A tyrosine on one of the target's helices stood out at this site, with a few isoleucines on one side and an acidic loop on the other. The target was annotated as preprotein translocase subunit TatB from a Nitrososphaerota archaeon, possibly a single domain of it, and the binder was an antibody Fv.

Target: MSKEIEISNEEITELETNSSSIDMEGEVCPYPQIIAREELKKIEPGGIVIIKTDHVMATKAVPQSVIEEISKYGIWKSGAGQYKIVLWKKSK

Starting design: VH: EVQLVQSGAEVKKPGASVKVSCKASGYNLTRSSMHWVRQAPGQGLEWIGYIFPLIGDTTYRRKFQGRVTMTADTSTSTVYMELSSLRSEDTAVYYCARLRSRGSPGHYWGQGTLVTVSS VL: DVQVTQSPSSLSASVGDRVTITCRSSQSALDSDGYNLLSWYLHKPGKAPQLLIYEASNRASGVPDRFSGSGSGTDFTLTISSLQPEDFATYYCQQVDDYLFTFGQGTKVEIK

This is the structural model for those sequences.
Amino acid sequence: MSKEIEISNEEITELETNSSSIDMEGEVCPYPQIIAREELKKIEPGGIVIIKTDHVMATKAVPQSVIEEISKYGIWKSGAGQYKIVLWKKSK
Amino acid sequence: EVQLVQSGAEVKKPGASVKVSCKASGYNLTRSSMHWVRQAPGQGLEWIGYIFPLIGDTTYRRKFQGRVTMTADTSTSTVYMELSSLRSEDTAVYYCARLRSRGSPGHYWGQGTLVTVSS
Amino acid sequence: DVQVTQSPSSLSASVGDRVTITCRSSQSALDSDGYNLLSWYLHKPGKAPQLLIYEASNRASGVPDRFSGSGSGTDFTLTISSLQPEDFATYYCQQVDDYLFTFGQGTKVEIK
């Protein structure tokens, strides 16, 4: 049922090697959700969108806002209250 | 390198409008709020509002509601602020700025645009 | 509307002095995650404002150790431990509340 997976420090480094993170730190709702939706439209099926945020509520709101468009998602958290939301676009 | 480059100084008469531009480079304008802040001579900094360029969504300080219009042209990476019904107290340096709510790295300011309103 | 008041409005000081500026807000600056959305800026005539402190107490990149911020909720302090010649400027606190940005009225620090 849950589409959320755990992301380790090694995994986030590897994911960012193959994708760029979109910086949404300091941006308020609903802008991270809007950006996530727009970026998912631009990528190929099975691709990845990574959103950086410093608002913990976005880590819940962003995946939920695009839940029908993604196969899974992960939340990476730094020790300094920064987050990366990784969204995998559905294959078909 | 991030840069915010504003249009040049303007001189206007009371009752006119002014439109100041802010061209962004070094980042994707569509993904960030752009703020406008002014400082009148001998006064403090005053926040006017922001625009989120991707969708043109705006928030203005109540004092400016009805007189300010912010727009964006994402194809040229440029944001505009238009202030109408100008008064002498609108004489100020106007800054565009990328401001962050939590103060993460990435605060950037334009060089400022002097707008002078004189009869 | 949030009201942000700085004290004092101006002060005169000498190089080497300890300077303290306070910022009081009508609304708590704490967000839902417990971070204070309160920043301090330095502003000199003819230049863009410069961020000094964010989240009440974190120094921005390149800001000297002599600048420190403290406080939480509605009461905040900027301290300059030993004033230098380049520190004569106007200082602003700035709060975010309900996604509206409010600057204090400023504190002008002048050479004695």
């Amino acid at each position: 049922m849950s589409k959320e997976i755990e992301i380790s420090n090694e995994e986030i480094t590897e994911l960012e090697t193959n994708s760029s993170s979109i910086d949404m730190e300091g941006e308020v709702c609903p802008y991270p959700q809007i950006i996530a939706r727009e970026e998912l439209k631009k990528i190929e099926p099975g691709g990845i969108v990574i959103i950086k945020t410093d608002h913990v509520m976005a880590t819940k709101a962003v995946p939920q806002s695009v839940i029908e468009e993604i196969s899974k998602y992960g939340i990476w958290k730094s020790g300094a209250g920064q987050y990366k939301i990784v969204l995998w676009k559905k294959s078909k | 390198e991030v840069q915010l480059v504003q249009s040049g100084a303007e001189v206007k008469k009371p009752g006119a409008s002014v439109k100041v531009s802010c061209k962004a480079s070094g980042y994707n304008l569509t993904r960030s709020s752009m703020h406008w802040v002014r400082q009148a001579p001998g006064q403090g900094l005053e926040w006017i509002g922001y625009i989120f360029p991707l969708i043109g969504d705006t928030t203005y300080r109540r004092k400016f509601q009805g007189r300010v219009t912010m727009t964006a042209d994402t194809s040229t990476s440029t944001v505009y602020m238009e202030l109408s019904s100008l008064r002498s107290e609108d004489t100020a340096v106007y800054y565009c700025a990328r401001l962050r709510s939590r103060g993460s790295p990435g605060h950037y300011w334009g060089q400022g645009t002097l707008v002078t309103v004189s009869s | 509307d949030v009201q942000v008041t700085q004290s004092p409005s101006s002060l005169s000081a000498s190089v080497g002095d300890r300077v303290t500026i306070t910022c009081r807000s009508s609304q708590s600056a704490l967000d839902s995650d417990g971070y204070n959305l309160l920043s301090w800026y330095l502003h000199k005539p003819g230049k863009a404002p410069q961020l000094l402190i964010y989240e009440a107490s974190n120094r921005a990149s390149g800001v000297p150790d002599r600048f420190s911020g403290s406080g939480s909720g509605t009461d905040f302090t900027l301290t300059i431990s030993s004033l230098q010649p380049e520190d004569f400027a106007t200082y602003y606190c700035q709060q975010v509340d309900d996604y509206l940005f409010t600057f204090g009225q400023g504190t002008k620090v002048e050479i004695k």

All structures and outcomes here came from a model's assessment of the predicted interface, not from measurement. Numbering runs sequentially along each chain.

At the start, VH Tyr50, Phe52 and Asp57 surrounded that tyrosine, target Tyr31. VH Ser33 and CDR-H3 met the acidic loop from Asp23 to Glu27, while VL made little contact.

## Mutant 1: VH 101 and 105

Histidine in place of VH Ser101, with arginine in place of VH Pro105, gave higher predicted affinity. His101 kept the backbone-to-backbone hydrogen bond to target Gly26 and lay against Val28, though serine's bond to His55 was gone. Arg105 formed a salt bridge with target Glu25, where proline had made no lasting contact. Either replacement could have been responsible, and both went into the current lead.

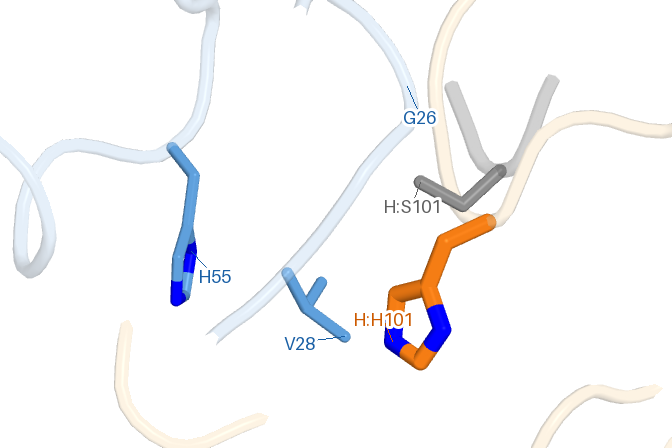
Histidine (orange) in place of VH Ser101 (gray), with target Gly26, Val28 and His55 in blue. The close-ups each come from a single predicted structure, whose polar contacts are dashed; the discussion ignores those that don't recur across predictions.

## Mutant 2: VH 52 and 101

Tyrosines in place of VH Phe52 and His101 were disfavored by the calculation. Tyr101 touched more of the target loop and hydrogen-bonded to His55, but Tyr52 lost target Met24 and Ile35, keeping only Tyr31. A hydroxyl may have suited that greasy patch poorly, although neither replacement was tested alone.

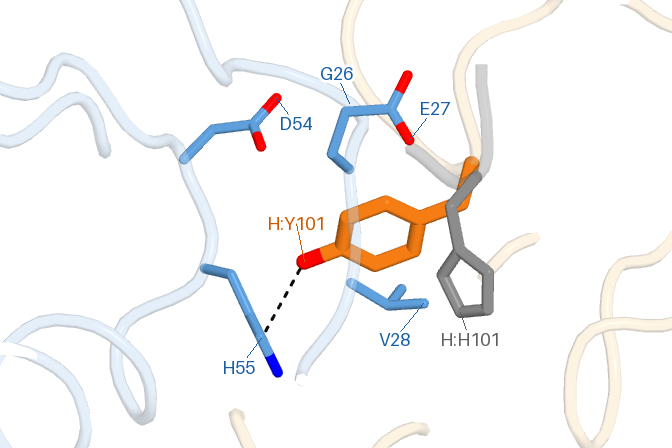
Tyrosine in place of VH His101, with target Gly26, Glu27, Val28 and His55.

## Mutant 3: VH 54

Tyrosine in place of VH Leu54 was predicted to stabilize the complex. Leucine had reached only target Glu38, whereas the ring also covered Ile34 and Ile35. Burying more of this hydrophobic helix face was the likely benefit, and Tyr54 joined the current lead.

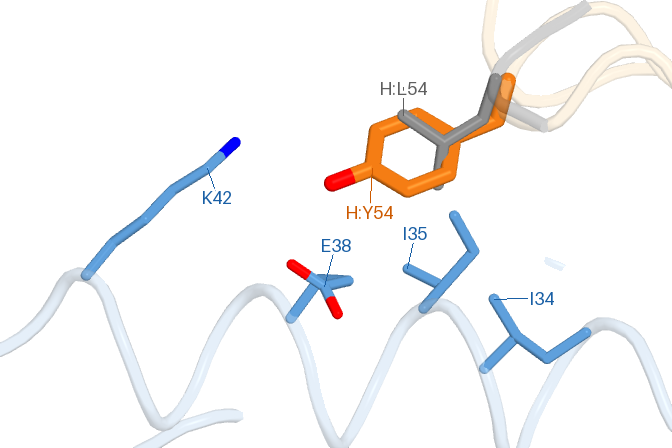
Tyrosine in place of VH Leu54, with target Ile34, Ile35, Glu38 and Lys42.

## Mutant 4: VH 100 and 105

Predicted affinity was lower with prolines in place of VH Arg100 and Arg105. Pro100 still touched target Gly26, but lacked the hydrogen bond to the Glu25 backbone and the salt bridge to Glu27. Pro105 let go of Glu25 too. VH Arg98 picked up Arg100's polar contacts, apparently without making up for the lost charge or the constraints proline puts on a loop.

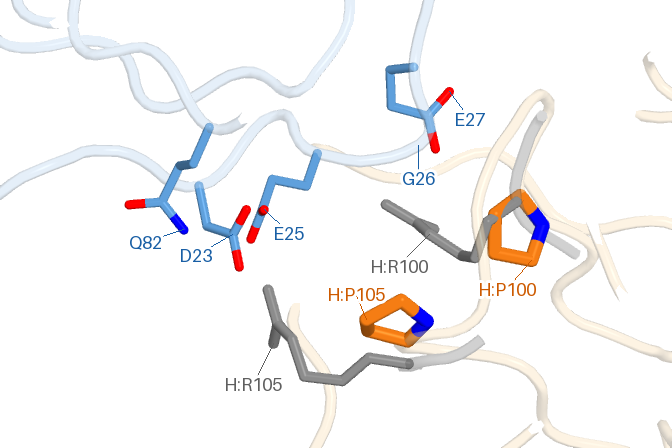
Prolines in place of VH Arg100 and Arg105, with target Glu25, Gly26 and Glu27.

## Mutant 5: VH 105

Serine in place of VH Arg105 was predicted to be harmful. The salt bridge to target Glu25 disappeared, and VH Arg100 switched from target Glu27 to Asp23. This single replacement isolated position 105 and suggested that a long, positive side chain suited the acidic loop better than a short, neutral one.

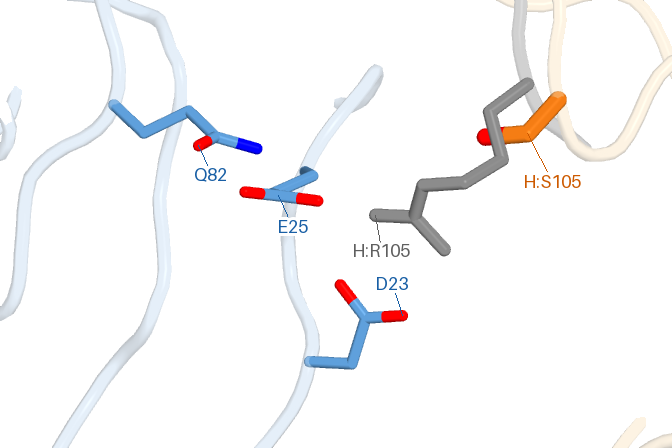
Serine in place of VH Arg105, with target Asp23, Glu25 and Gln82.

## Mutant 6: VH 31 and 102

Tyrosine in place of VH Arg31, together with histidine in place of VH Arg102, was favored by the calculation. VH Tyr31 stayed against target Ile22 and Ile35, giving up a salt bridge to Glu39 but also removing a positive charge from beside Lys42. VH Tyr54 now hydrogen-bonded to both of those charged residues.

VH His102 kept the bond to the backbone of target Asp54, nestled against Asp54 and His55, and added a backbone hydrogen bond with Gly26. The credit could not be divided, and both replacements were carried forward.

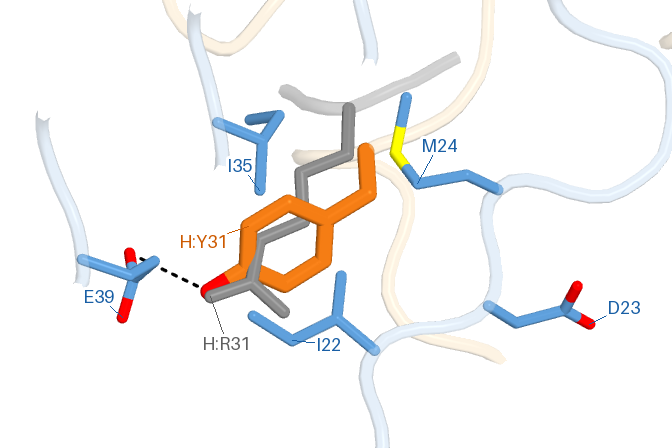
Tyrosine in place of VH Arg31, with target Ile22, Ile35 and Glu39.

## Mutant 7: VH 52 and 100

With tryptophans in place of VH Phe52 and Arg100, predicted affinity was much lower. Trp52 touched the same target residues as phenylalanine, while Trp100 lost the hydrogen bond to the backbone of target Glu25. VH Arg105 also lost its salt bridge, and VH His102 its bond to target Asp54. The added bulk may have disturbed CDR-H3, though a poor fit at 52 remained possible.

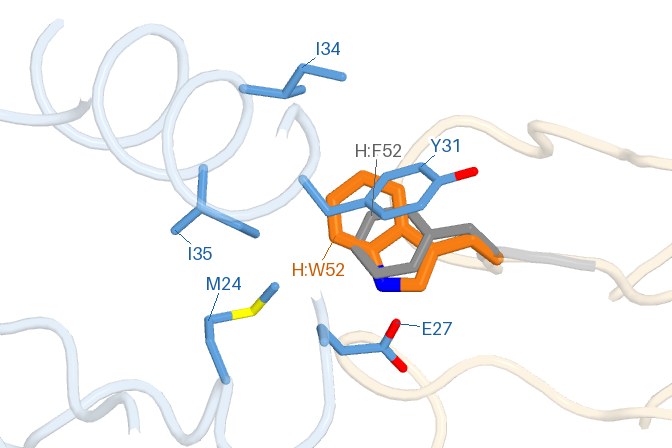
Tryptophan in place of VH Phe52, with target Met24, Glu27, Tyr31 and Ile35.

## Mutant 8: VH 102 and 105

Arginine in place of VH His102 and serine in place of VH Arg105 were predicted to destabilize the complex. Arg102 traded histidine's fit against target Gly26, Asp54 and His55 for a hydrogen bond to His55, and Ser105 did not reach Glu25. That serine had already been disfavored alone, so the cost of Arg102 was unclear.

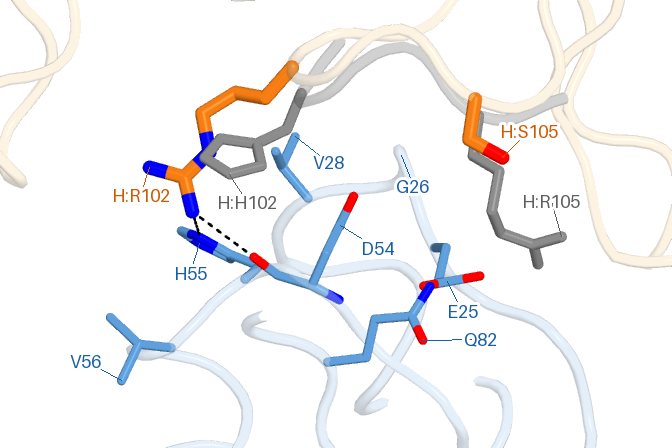
Arginine in place of VH His102 and serine in place of VH Arg105, with target Glu25, Gly26, Asp54 and His55.

## Mutant 9: VL 29 and 98

Valine in place of VL Ala29, with asparagine in place of VL Asp98, left predicted affinity about the same. Neither position engaged the target before or after, and the current lead was kept. VH Arg105 exchanged its Glu25 salt bridge for contact with target Gln82, hinting that its value did not rest on that ion pair alone.

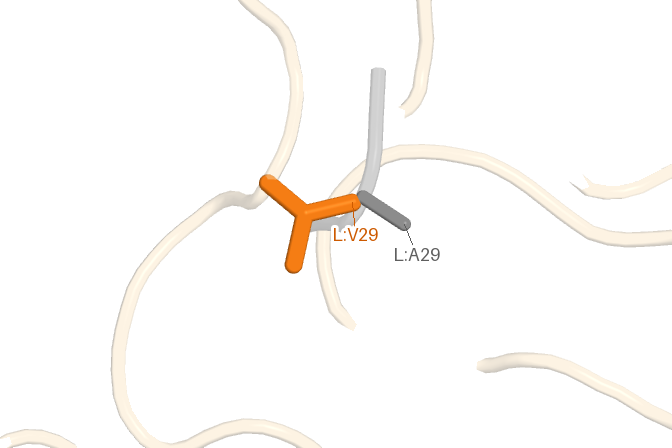
Valine in place of VL Ala29, with no target residue close enough to draw.

## Mutant 10: VL 98

On its own, asparagine in place of VL Asp98 was predicted to be harmless, but offered no gain and was not kept. This CDR-L3 position had no steady target contact with or without its charge. The neighboring VL Tyr99 slipped off target Val28 at no evident cost.

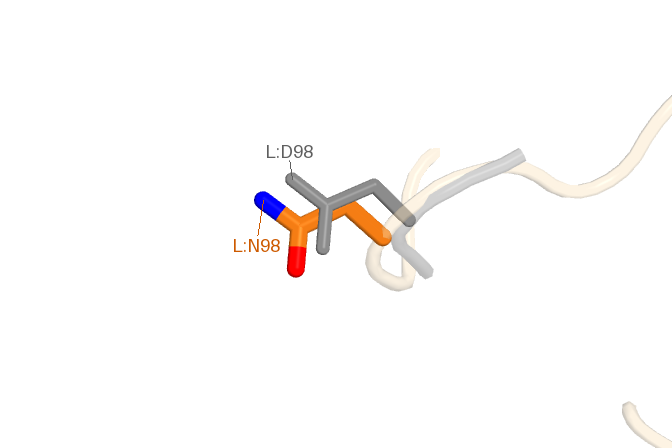
Asparagine in place of VL Asp98, with no target residue in drawing range.

## Mutant 11: VH 31 and 54

Arginine in place of VH Tyr31 and leucine in place of VH Tyr54, both starting residues, were strongly disfavored by the calculation. Arg31 recovered its salt bridge with target Glu39. Leu54, however, touched only Glu38, losing Ile35 and the hydrogen bonds to Glu39 and Lys42. As in mutant 3, this helix seemed to prefer the broader tyrosine, and the restored ion pair did not compensate.

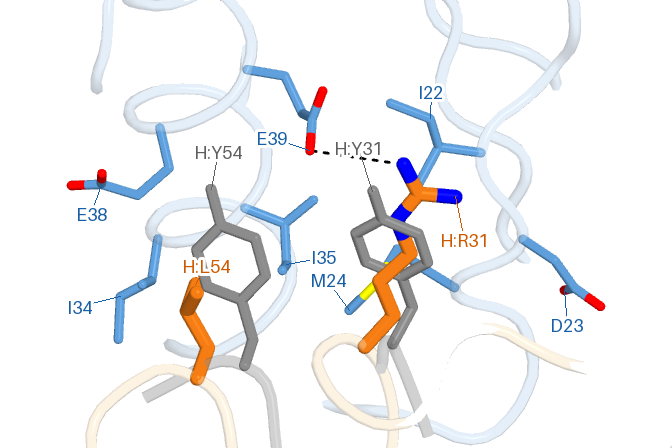
Arginine in place of VH Tyr31 and leucine in place of VH Tyr54, with target Ile22, Ile35, Glu38 and Glu39.

## Mutant 12: VH 54 and 105

Prolines in place of VH Tyr54 and Arg105 were predicted to destabilize the complex severely. Pro54 retained only target Ile35, Pro105 lost Glu25, and VH His102 lost its backbone bond to target Gly26. Loosening the hold on the helix and the acidic loop together probably explained the size of the drop.

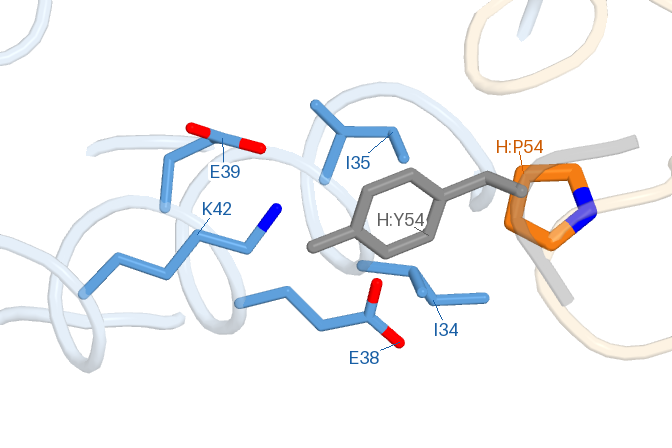
Proline in place of VH Tyr54, with target Ile35, Glu38, Glu39 and Lys42.

## Mutant 13: VH 33 and 102

Aspartate in place of VH Ser33, plus leucine in place of VH His102, gave far lower predicted affinity. Serine's side chain had hydrogen-bonded to target Glu27, whereas aspartate kept only the backbone bond and set one carboxylate beside another. Leu102 touched target Val28 and His55 but lost the bonds to Gly26 and Asp54. Both charge repulsion and missing hydrogen bonds were plausible causes.

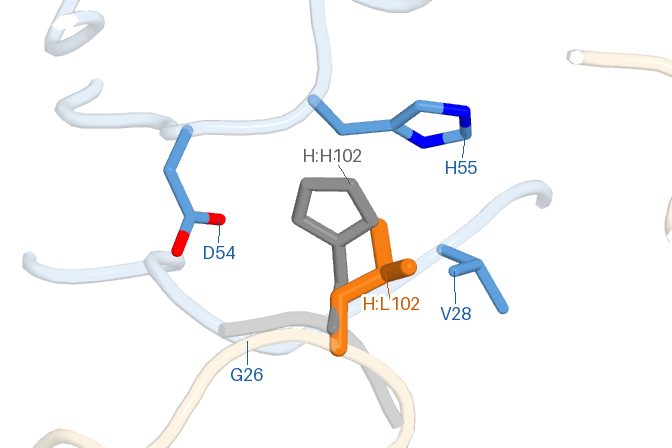
Leucine in place of VH His102, with target Gly26, Val28, Asp54 and His55.

## Mutant 14: VL 29

Valine in place of VL Ala29, taken alone, was neutral in the calculation. Neither side chain made steady contact with the target, in agreement with mutant 9, so the current lead stayed as it was.

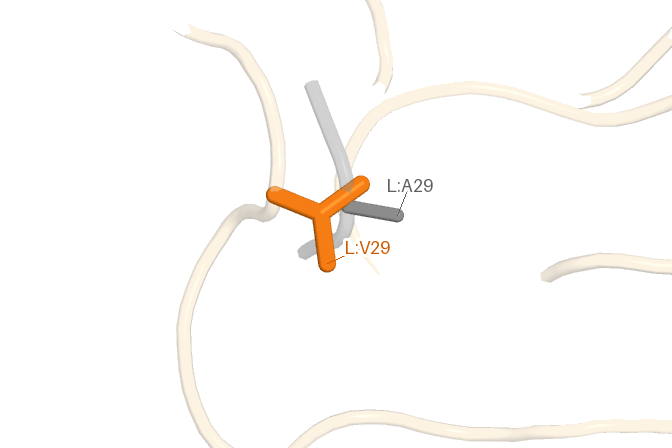
Valine in place of VL Ala29, with no target residue near enough to show.

## Mutant 15: VH 55 and 57

Leucine in place of VH Ile55 and alanine in place of VH Asp57 were predicted to be harmful together. Leu55 kept target Ile34 and also reached target Tyr31, but Ala57 lost both the hydrogen bond and the packing against that tyrosine. VH Tyr54 lost its bond to target Glu39 as well. Extra nonpolar contact was apparently a poor substitute for these polar ones.

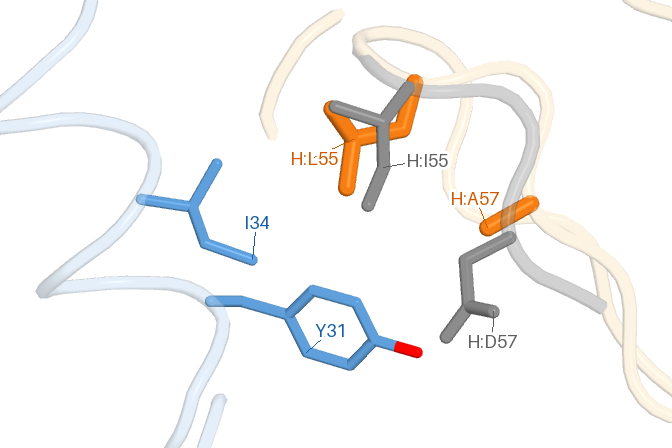
Leucine in place of VH Ile55 and alanine in place of VH Asp57, with target Tyr31 and Ile34.

## Mutant 16: VH 31 and 52

Leucine in place of VH Tyr31, with glutamine in place of VH Phe52, lowered predicted affinity sharply. The two rings had covered target Ile22, Met24, Glu27, Tyr31 and Ile35. The mutant could not be placed reliably on the target, so there were no new contacts to interpret. Polar glutamine on a largely hydrophobic patch was a reasonable suspect, but no more.

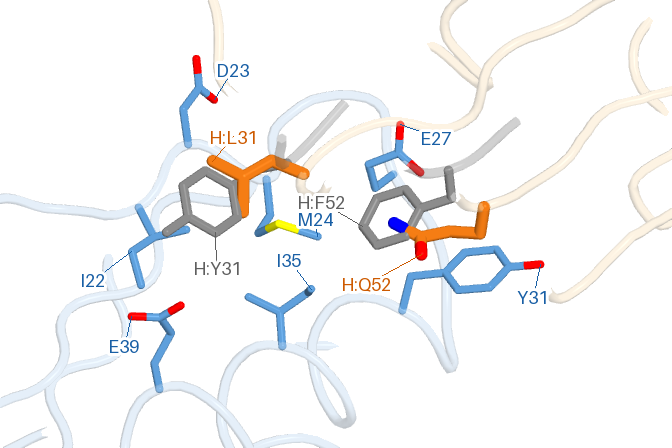
Leucine in place of VH Tyr31 and glutamine in place of VH Phe52, with target Ile22, Met24, Tyr31 and Ile35.

## Mutant 17: VH 54 and 100

Arginine in place of VH Tyr54 and lysine in place of VH Arg100 were disfavored by the calculation. Arg54 gained a salt bridge to target Glu38, but lost tyrosine's hydrogen bonds and brought positive charge near Lys42. Lys100 reproduced arginine's contacts, although VH His102 lost its bonds to target Gly26 and Asp54. The cost could have arisen at either site.

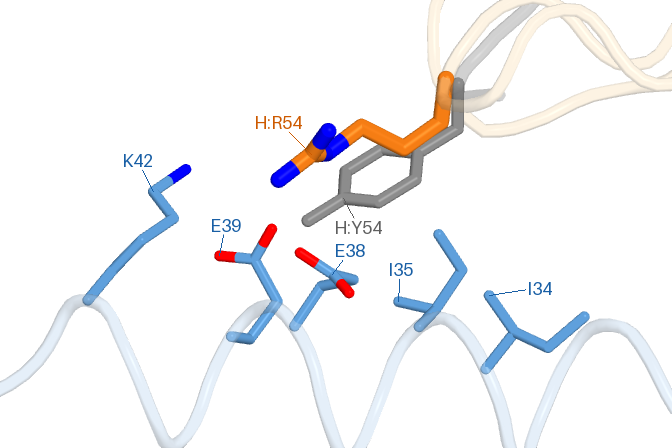
Arginine in place of VH Tyr54, with target Ile35, Glu38, Glu39 and Lys42.

## What the predictions favored

The best design was mutant 6, with far higher predicted affinity than the start. It carried VH Tyr31, Tyr54, His101, His102 and Arg105, and VL was unchanged.

Final design: VH: EVQLVQSGAEVKKPGASVKVSCKASGYNLTYSSMHWVRQAPGQGLEWIGYIFPYIGDTTYRRKFQGRVTMTADTSTSTVYMELSSLRSEDTAVYYCARLRHHGSRGHYWGQGTLVTVSS VL: DVQVTQSPSSLSASVGDRVTITCRSSQSALDSDGYNLLSWYLHKPGKAPQLLIYEASNRASGVPDRFSGSGSGTDFTLTISSLQPEDFATYYCQQVDDYLFTFGQGTKVEIK

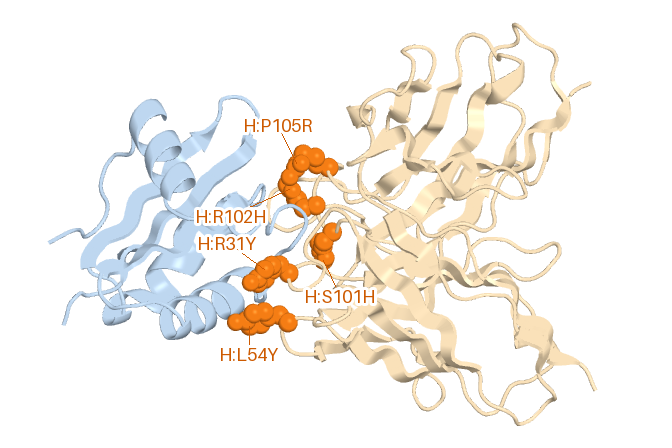
The final complex, with the target pale blue, the binder pale orange and the side chains that differ from the start as orange spheres.

Along the target helix, the predictions favored aromatic side chains. VH Tyr31 and Phe52 covered the patch around target Ile22, Met24 and Ile35, while VH Tyr54 combined packing with hydrogen bonds to Glu39 and Lys42. VH Tyr50 and Asp57 gave the target's Tyr31 polar partners.

At the target loops, they favored a small hydrogen-bond donor at VH 33, arginines at VH 100 and 105 near Glu25, and histidines at VH 101 and 102, whose backbones paired with Gly26. Only the preferences at VH 54 and 105 were isolated by single replacements, and VL 29 and 98 made little difference.

The paired mutants argued, less directly, against an acid facing target Glu27, a positive charge beside Lys42, a more polar residue at VH 52, tryptophans at VH 52 and 100, and prolines at contact positions.